Substitutions in a minibinder against an SseB N-terminal domain-containing protein

The target was an SseB N-terminal domain-containing protein from Gimesia panareensis, possibly a single domain of it. At the site, an exposed strand edge lay beside a surface of mixed hydrophobic and charged residues.

Target sequence: MTLNEVLAKYKDSPVGVSIVPMTRALENIEVYIPVLEAPSPETRKVTLKISKDKRGLSWAYFYTDRKEFSSAFPEGSKYVATPFKDAFNIIKSDSTFGGIFINRSPEMMYLIPKEVFDQVSETLDDKK

Starting binder: MTIRRVPLPDNPDDRAFREAIDEYVDVGEENGGDLNSPAVVALLRRIRRRFRRRARLAALAAS

Folding the sequences together gives this model.
């Protein structure tokens, strides 16, 4: 099932129902992630563009295609493009992240709060 | 690897996303983290409706 098909099918479903099919749709997708500076091999640093929630936790932004990314950054932004699984694992490993905001358009947006991160990991690791 | 963070610029568009994030956090706390709560569904529908309205207004302004 494609990402567009999952988003349309589950648009009126709670995240506890939609998170598994969403993860299956995302697992083979490269996501665009806005950064302030390109990664440096010497320092191994990356600087993510984020928002803080009211708890003080960071939310990362992932974009599943260039149309969504260009909509968010019409004048451009530096980015990294990486498999969703790799980016997700980095975010999950840092307890100061509160979630991931996927995309921007009303048809393609999806929020992954930290409360479902374990379900995402279980789905990504599932041998089906 | 070291993950550093910088906030997105404070403009009306980015403020709308921050507001949506905070609403989602509030609904989660009010429902004890219940991911299947009807309140979560209602919130997500409201957020999408708000963003669709913003997109329609932007398209009108461009015409």
């Amino acid at each position: 099932m494609t990402l567009n098909e999952v988003l349309a099918k589950y648009k009126d479903s709670p995240v506890g129902v939609s998170i598994v099919p969403m993860t299956r749709a995302l697992e083979n997708i490269e996501v665009y992630i806005p950064v302030l500076e390109a990664p440096s091999p010497e320092t191994r640093k990356v600087t993510l563009k984020i928002s803080k929630d009211k708890r003080g936790l960071s939310w990362a932004y992932f974009y599943t295609d260039r149309k969504e990314f260009s909509s968010a950054f019409p004048e451009g932004s530096k980015y990294v493009a990486t498999p969703f699984k790799d980016a997700f694992n980095i975010i999950k490993s840092d307890s100061t992240f509160g979630g991931i905001f996927i995309n921007r358009s009303p048809e393609m947006m999806y929020l992954i709060p930290k409360e479902v991160f374990d379900q995402v990991s279980e789905t990504l690791d599932d041998k089906k | 690897m070291t993950i550093r963070r910088v906030p997105l610029p404070d403009n009306p568009d980015d403020r709308a996303f921050r507001e949506a994030i905070d609403e989602y956090v509030d609904v989660g706390e009010e429902n004890g983290g219940d991911l299947n709560s009807p309140a979560v569904v209602a919130l997500l529908r409201r957020i999408r409706r708000r963003f669709r309205r913003r997109a329609r207004l932007a398209a009108l302004a461009a015409s």

The 63-residue binder paired its strand with target residues R44 to I50 and laid two helices over the neighboring surface. All structures and effects on binding were computed, and none was tested by experiment. Each variant was compared with the parent sequence, meaning the best design up to that point.

1. R to K at position 52, in the second helix, left the score about level. Lysine lay against target P106 as arginine had, suggesting that either long side chain could serve.

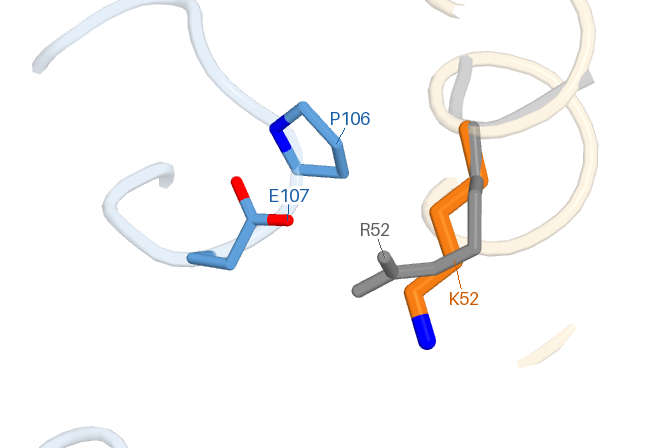
R to K at position 52 near target P106 and E107, with the old side chain gray, the new one orange and target residues blue. Only one of the repeated predictions is pictured each time, with dashes for its possible hydrogen bonds; a bond that most other predictions lack is treated as absent in the text.

2. R to Q at position 4, on the strand, made little difference to predicted binding. Glutamine removed a like-charge pairing with target K45 and hydrogen-bonded to T47. The backbone bonds to V46 and L48 persisted, and perhaps mattered more than the charge.

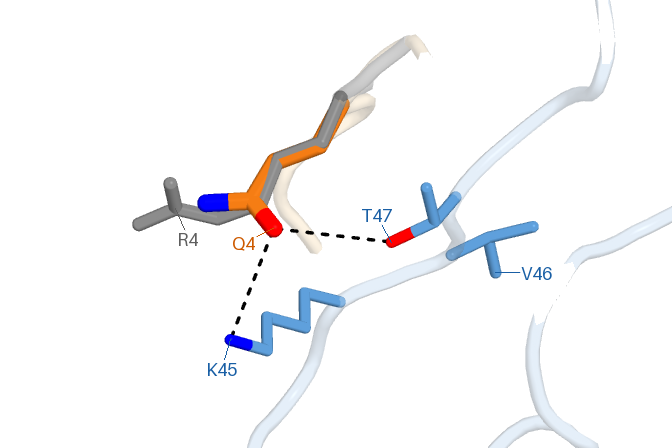
R to Q at position 4, beside target K45, V46 and T47.

3. F to E at position 17, in the first helix, was superior by the score and was carried forward. Phenylalanine had rested on target F101 and R104. Glutamate kept F101, reached Y61 and formed a salt bridge with R104, while binder F51 gained contact with F101 and R104. This partly charged patch may have suited a flexible polar side chain better than a ring.

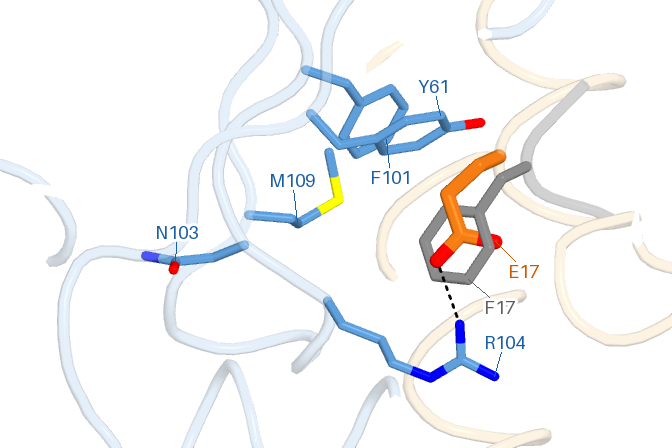
F to E at position 17, with target Y61, F101 and R104.

4. With L to Y at position 35, in a loop, predicted binding was essentially unchanged. Leucine had touched target V15 and V116, whereas tyrosine lay on P113 and E115, apparently an even trade.

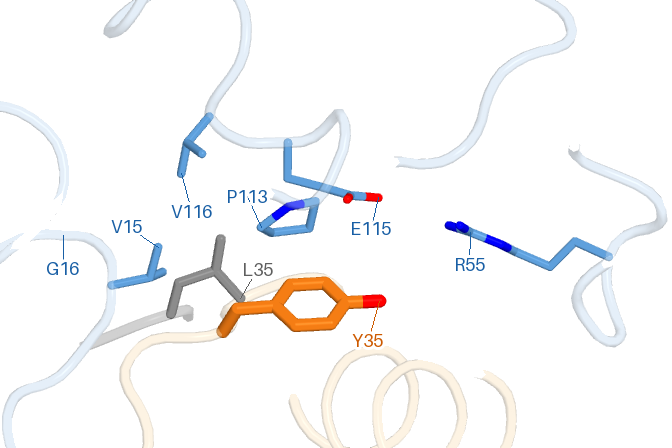
L to Y at position 35, among target V15, P113, E115 and V116.

5. D to F at position 26 scored about the same as the parent sequence. The first helix lost a salt bridge to target K54, and the ring found no lasting partner, so that charge pair seemed dispensable.

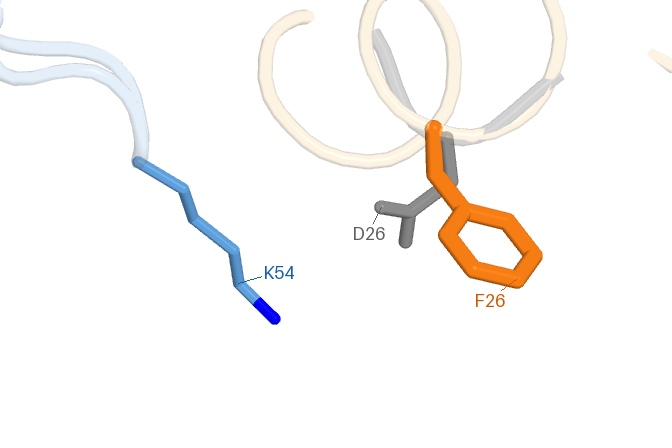
D to F at position 26, near target K54.

6. R to F at position 5 also had no clear effect on the score. Arginine had touched target I50 and F97 and hydrogen-bonded to S58 and T96. Phenylalanine settled among the hydrophobic I33, L48, A87, I90, I91 and F97. Binder I3 lost L48 and I90, which may have offset the new packing.

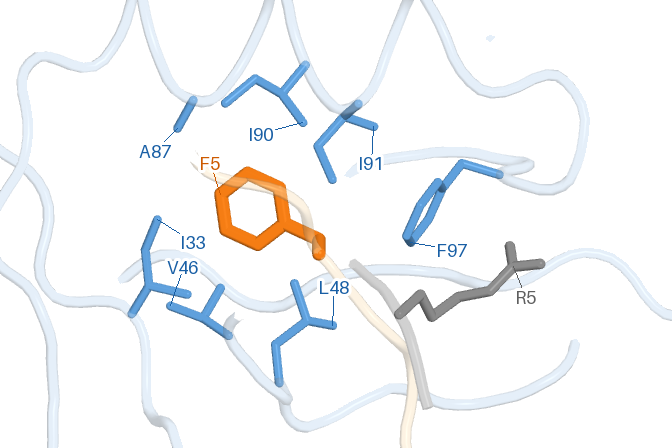
R to F at position 5, with target I33, L48, I90 and F97.

7. D to Q at position 22, with R to T at position 54, was predicted to bind worse. Glutamine kept the hydrogen bond to the backbone of target K54 and added contact with D53. Binder R54 had touched target R104 and bonded to its backbone despite their like charges; threonine did neither. That loss was a plausible cause, but the substitutions were not separated.

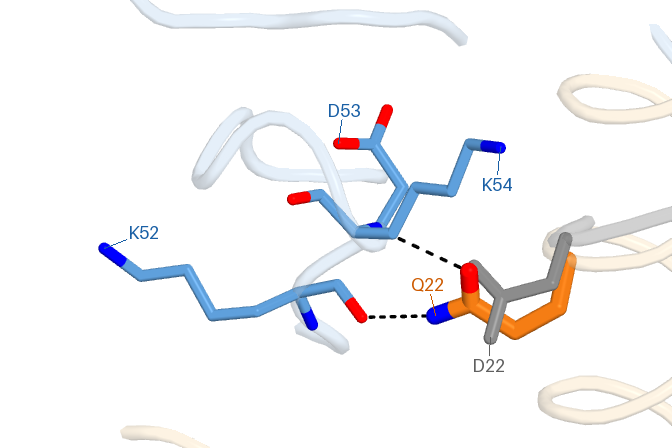
D to Q at position 22, beside target K52, D53 and K54.

8. Combining R to F at position 5 with L to Y at position 35 was predicted to bind better, and both entered the parent sequence. F5 exchanged arginine's hydrogen bonds for packing against target I33, L48 and I90, and Y35 again moved to P113 and E115. Binder V6 gained a backbone bond to V46. Neither substitution had helped alone, and the contacts did not clearly explain their joint benefit.

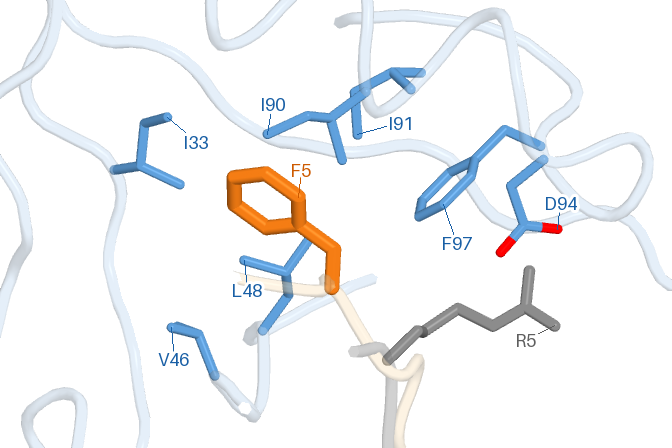
R to F at position 5, near target I33, L48 and I90.

9. M to Q at position 1 hardly moved the score. Methionine had rested on target P41, while glutamine only grazed R44, suggesting that the chain's tip contributed little.

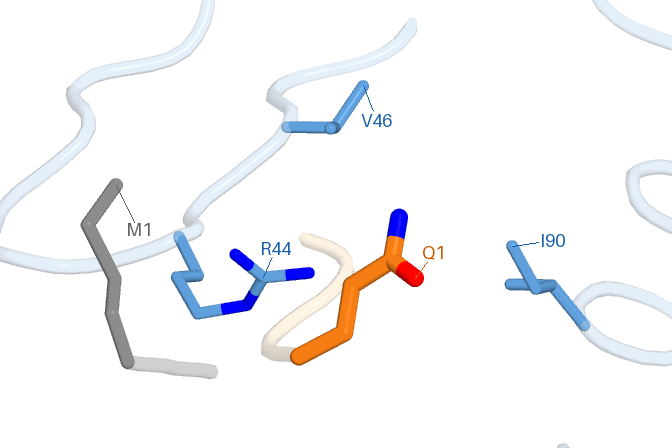
M to Q at position 1 near target R44, V46 and I90, with the old binder overlaid on the new pose.

10. A variant carrying D to K at position 14, D to Y at position 22, V to F at position 41 and F to L at position 51 was far inferior by the score. K14 left target Y61 for A72 and F73, Y22 lost the bond to the K54 backbone, and F41 shifted from P14 to D12. The smaller L51 kept M109 but lost F101 and P106. Thinner hydrophobic packing could have hurt, though no single substitution could be blamed.

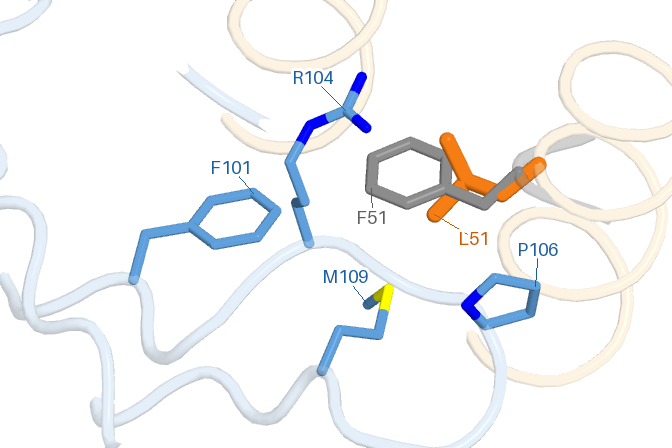
F to L at position 51, with target F101, P106 and M109.

11. P to V at position 7, with E to D at position 17, was predicted to bind about equally well. Valine kept proline's contacts with target I50 and F97, losing S58. Aspartate, though shorter, preserved the Y61 and F101 contacts and the R104 salt bridge.

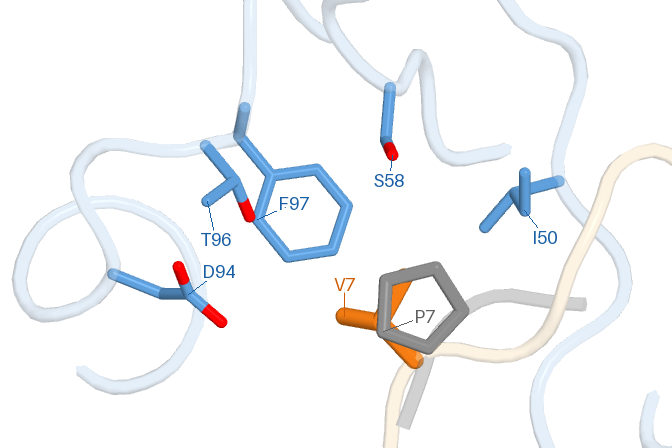
P to V at position 7, near target I50, S58 and F97.

12. E to R at position 17 left the score much as it was. Arginine gave up the salt bridge to target R104, still lay against Y61 and F101, and hydrogen-bonded to Y63. A negative charge was evidently not required here.

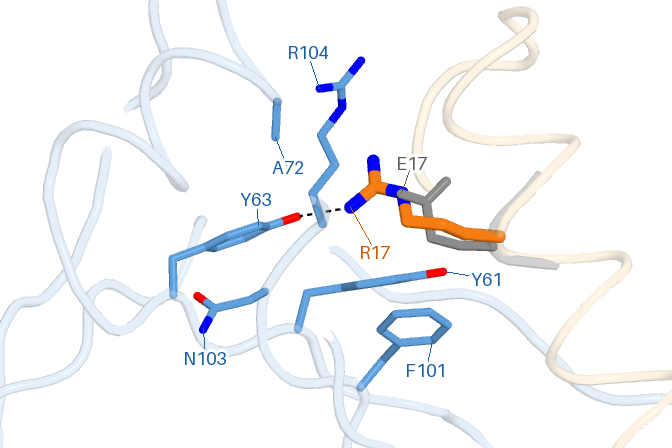
E to R at position 17, with target Y61, Y63, F101 and R104.

13. For L to Y at position 44, in the second helix, the prediction was better binding, and the substitution was kept. Leucine had scarcely reached target L111. Tyrosine packed against it and hydrogen-bonded to the backbone of M109 and L111. A longer, hydroxyl-tipped side chain probably suited this spot by supplying both kinds of contact.

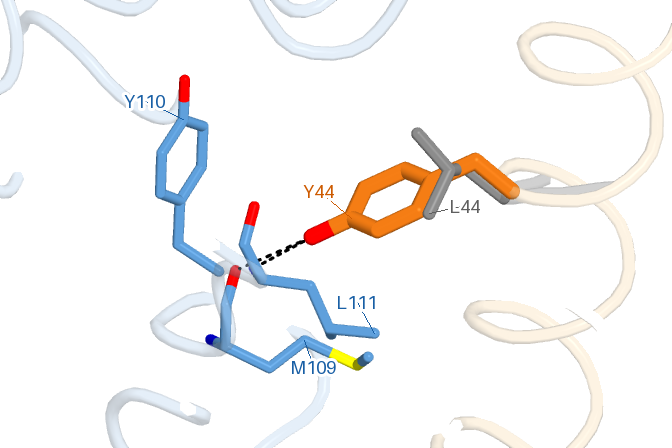
L to Y at position 44, beside target M109, Y110 and L111.

14. V to N at position 25, in the first helix, was predicted to bind much worse. Valine had nestled against target D53, R55 and W59; asparagine offered only a hydrogen bond to D53. Binder Y44 also lost its bond to M109. In this parent sequence, those losses may have outweighed the new polar contact.

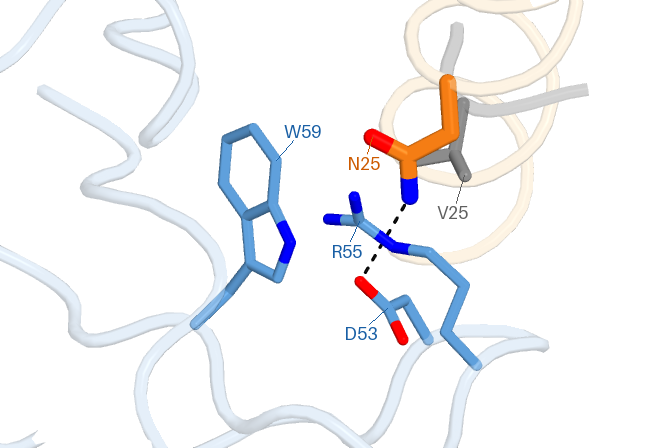
V to N at position 25, among target D53, R55 and W59.

15. E to R at position 30 was neutral by the score. Neither side chain held a persistent contact with the target, which probably explained the tolerance for reversed charge.

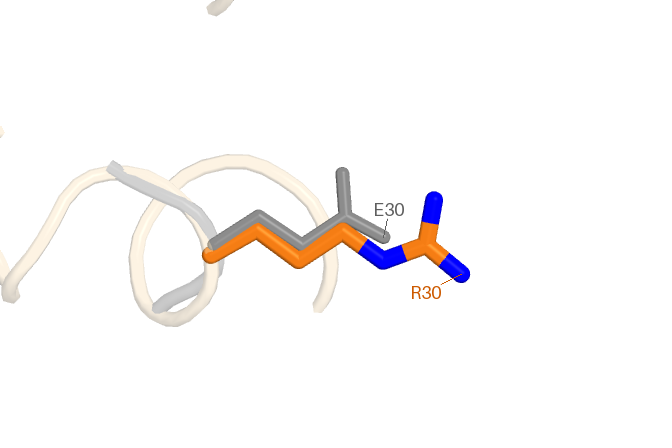
E to R at position 30, with no target residue close enough to draw.

16. Together, D to N at position 14, E to K at position 17, V to N at position 25 and G to A at position 28 were superior by the score, and all were retained. N14 lost a salt bridge to target K49. K17 kept Y61 and F101, bonded to Y63, and lay against R104 as a like charge instead of a salt-bridge partner. N25 again traded packing for a bond to D53. Position 28 made no stable contact before or after, though alanine generally steadies a helix. Binder T2 gained backbone bonds to R44 and V46. The contacts did not establish why N25, so costly alone, was tolerated here, and no substitution could be credited individually.

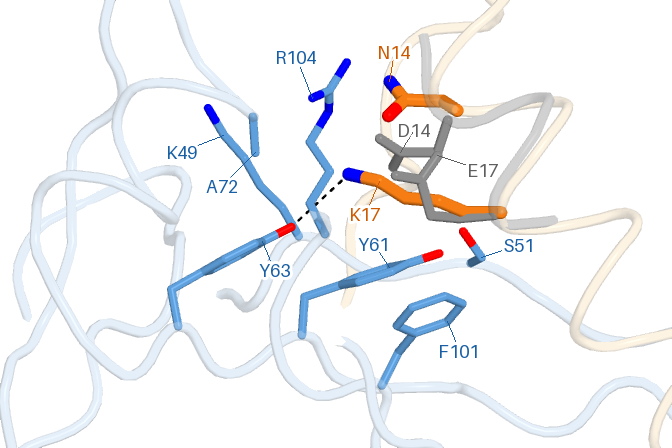
E to K at position 17 and D to N at position 14, with target K49, Y61, Y63, F101 and R104.

17. R to H at position 4, with N to R at position 36, came out far inferior by the score. Histidine preserved the strand pairing and the contacts with target K45 and T47. R36 touched G16 but lost asparagine's bond to its backbone and the contact with P14, while binder Y44 slipped off L111. The loop substitution seemed the likelier cause, but was never tried alone.

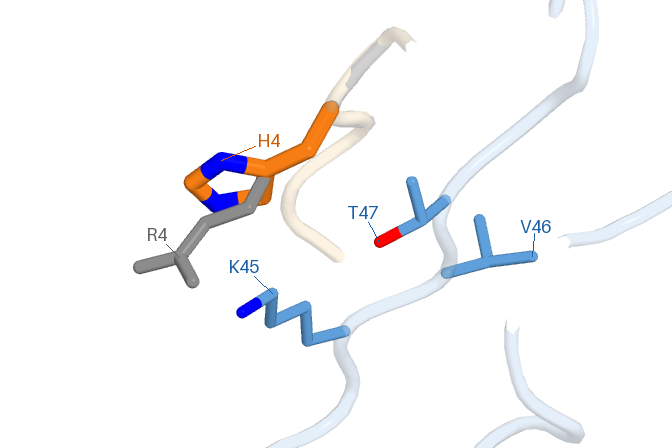
R to H at position 4, beside target K45, V46 and T47.

18. N to D at position 11 brought no appreciable change in predicted binding. Neither form of this loop residue engaged the target consistently.

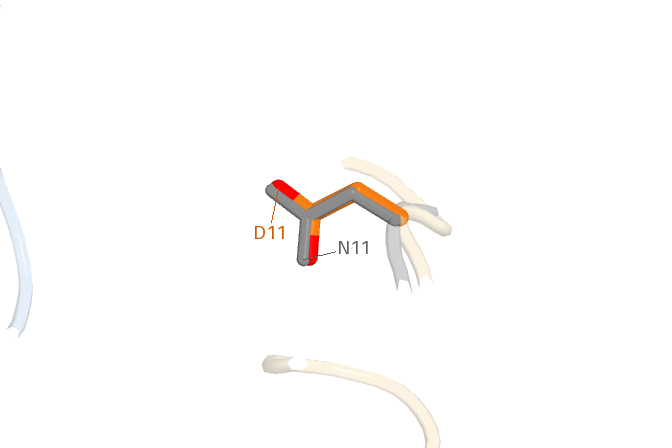
N to D at position 11, with no target residue near enough to show.

The best design was variant 16, predicted to bind far better than the start, with a confidently modeled interface. It carried F5, N14, K17, N25, A28, Y35 and Y44.

Final binder: MTIRFVPLPDNPDNRAKREAIDEYNDVAEENGGDYNSPAVVALYRRIRRRFRRRARLAALAAS

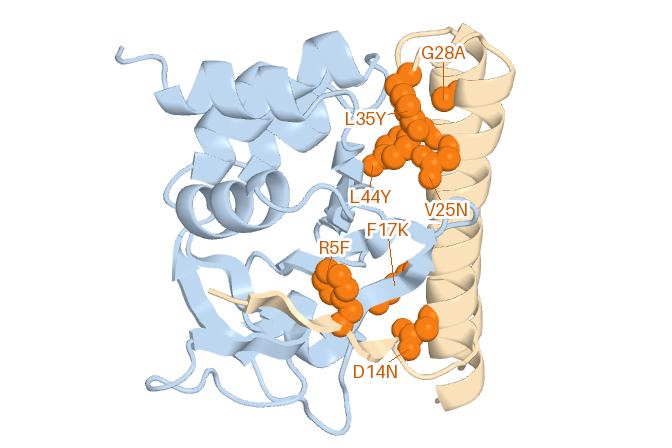
The final complex, with the target pale blue, the binder pale orange and side chains that differ from the start as orange spheres.

What did this target want? The modeled interface rested on a binder strand paired with target R44 to I50, with hydrophobic side chains at positions 3, 5, 6 and 8, and on helices covering F101, M109 and L111. The predictions favored F5 together with Y35, and tyrosine at 44 for packing and backbone bonding. At 17 they favored a polar side chain of either charge that could lie against target Y61 and F101. Binder positions 1, 11, 26, 30 and 52 tolerated the substitutions tried.

The predictions argued against replacing V25 with asparagine on its own. More tentatively, since the evidence came from combined substitutions, they favored keeping a large hydrophobic side chain at 51 and preserving the hydrogen bonds from binder D22 and N36 to the target's backbone.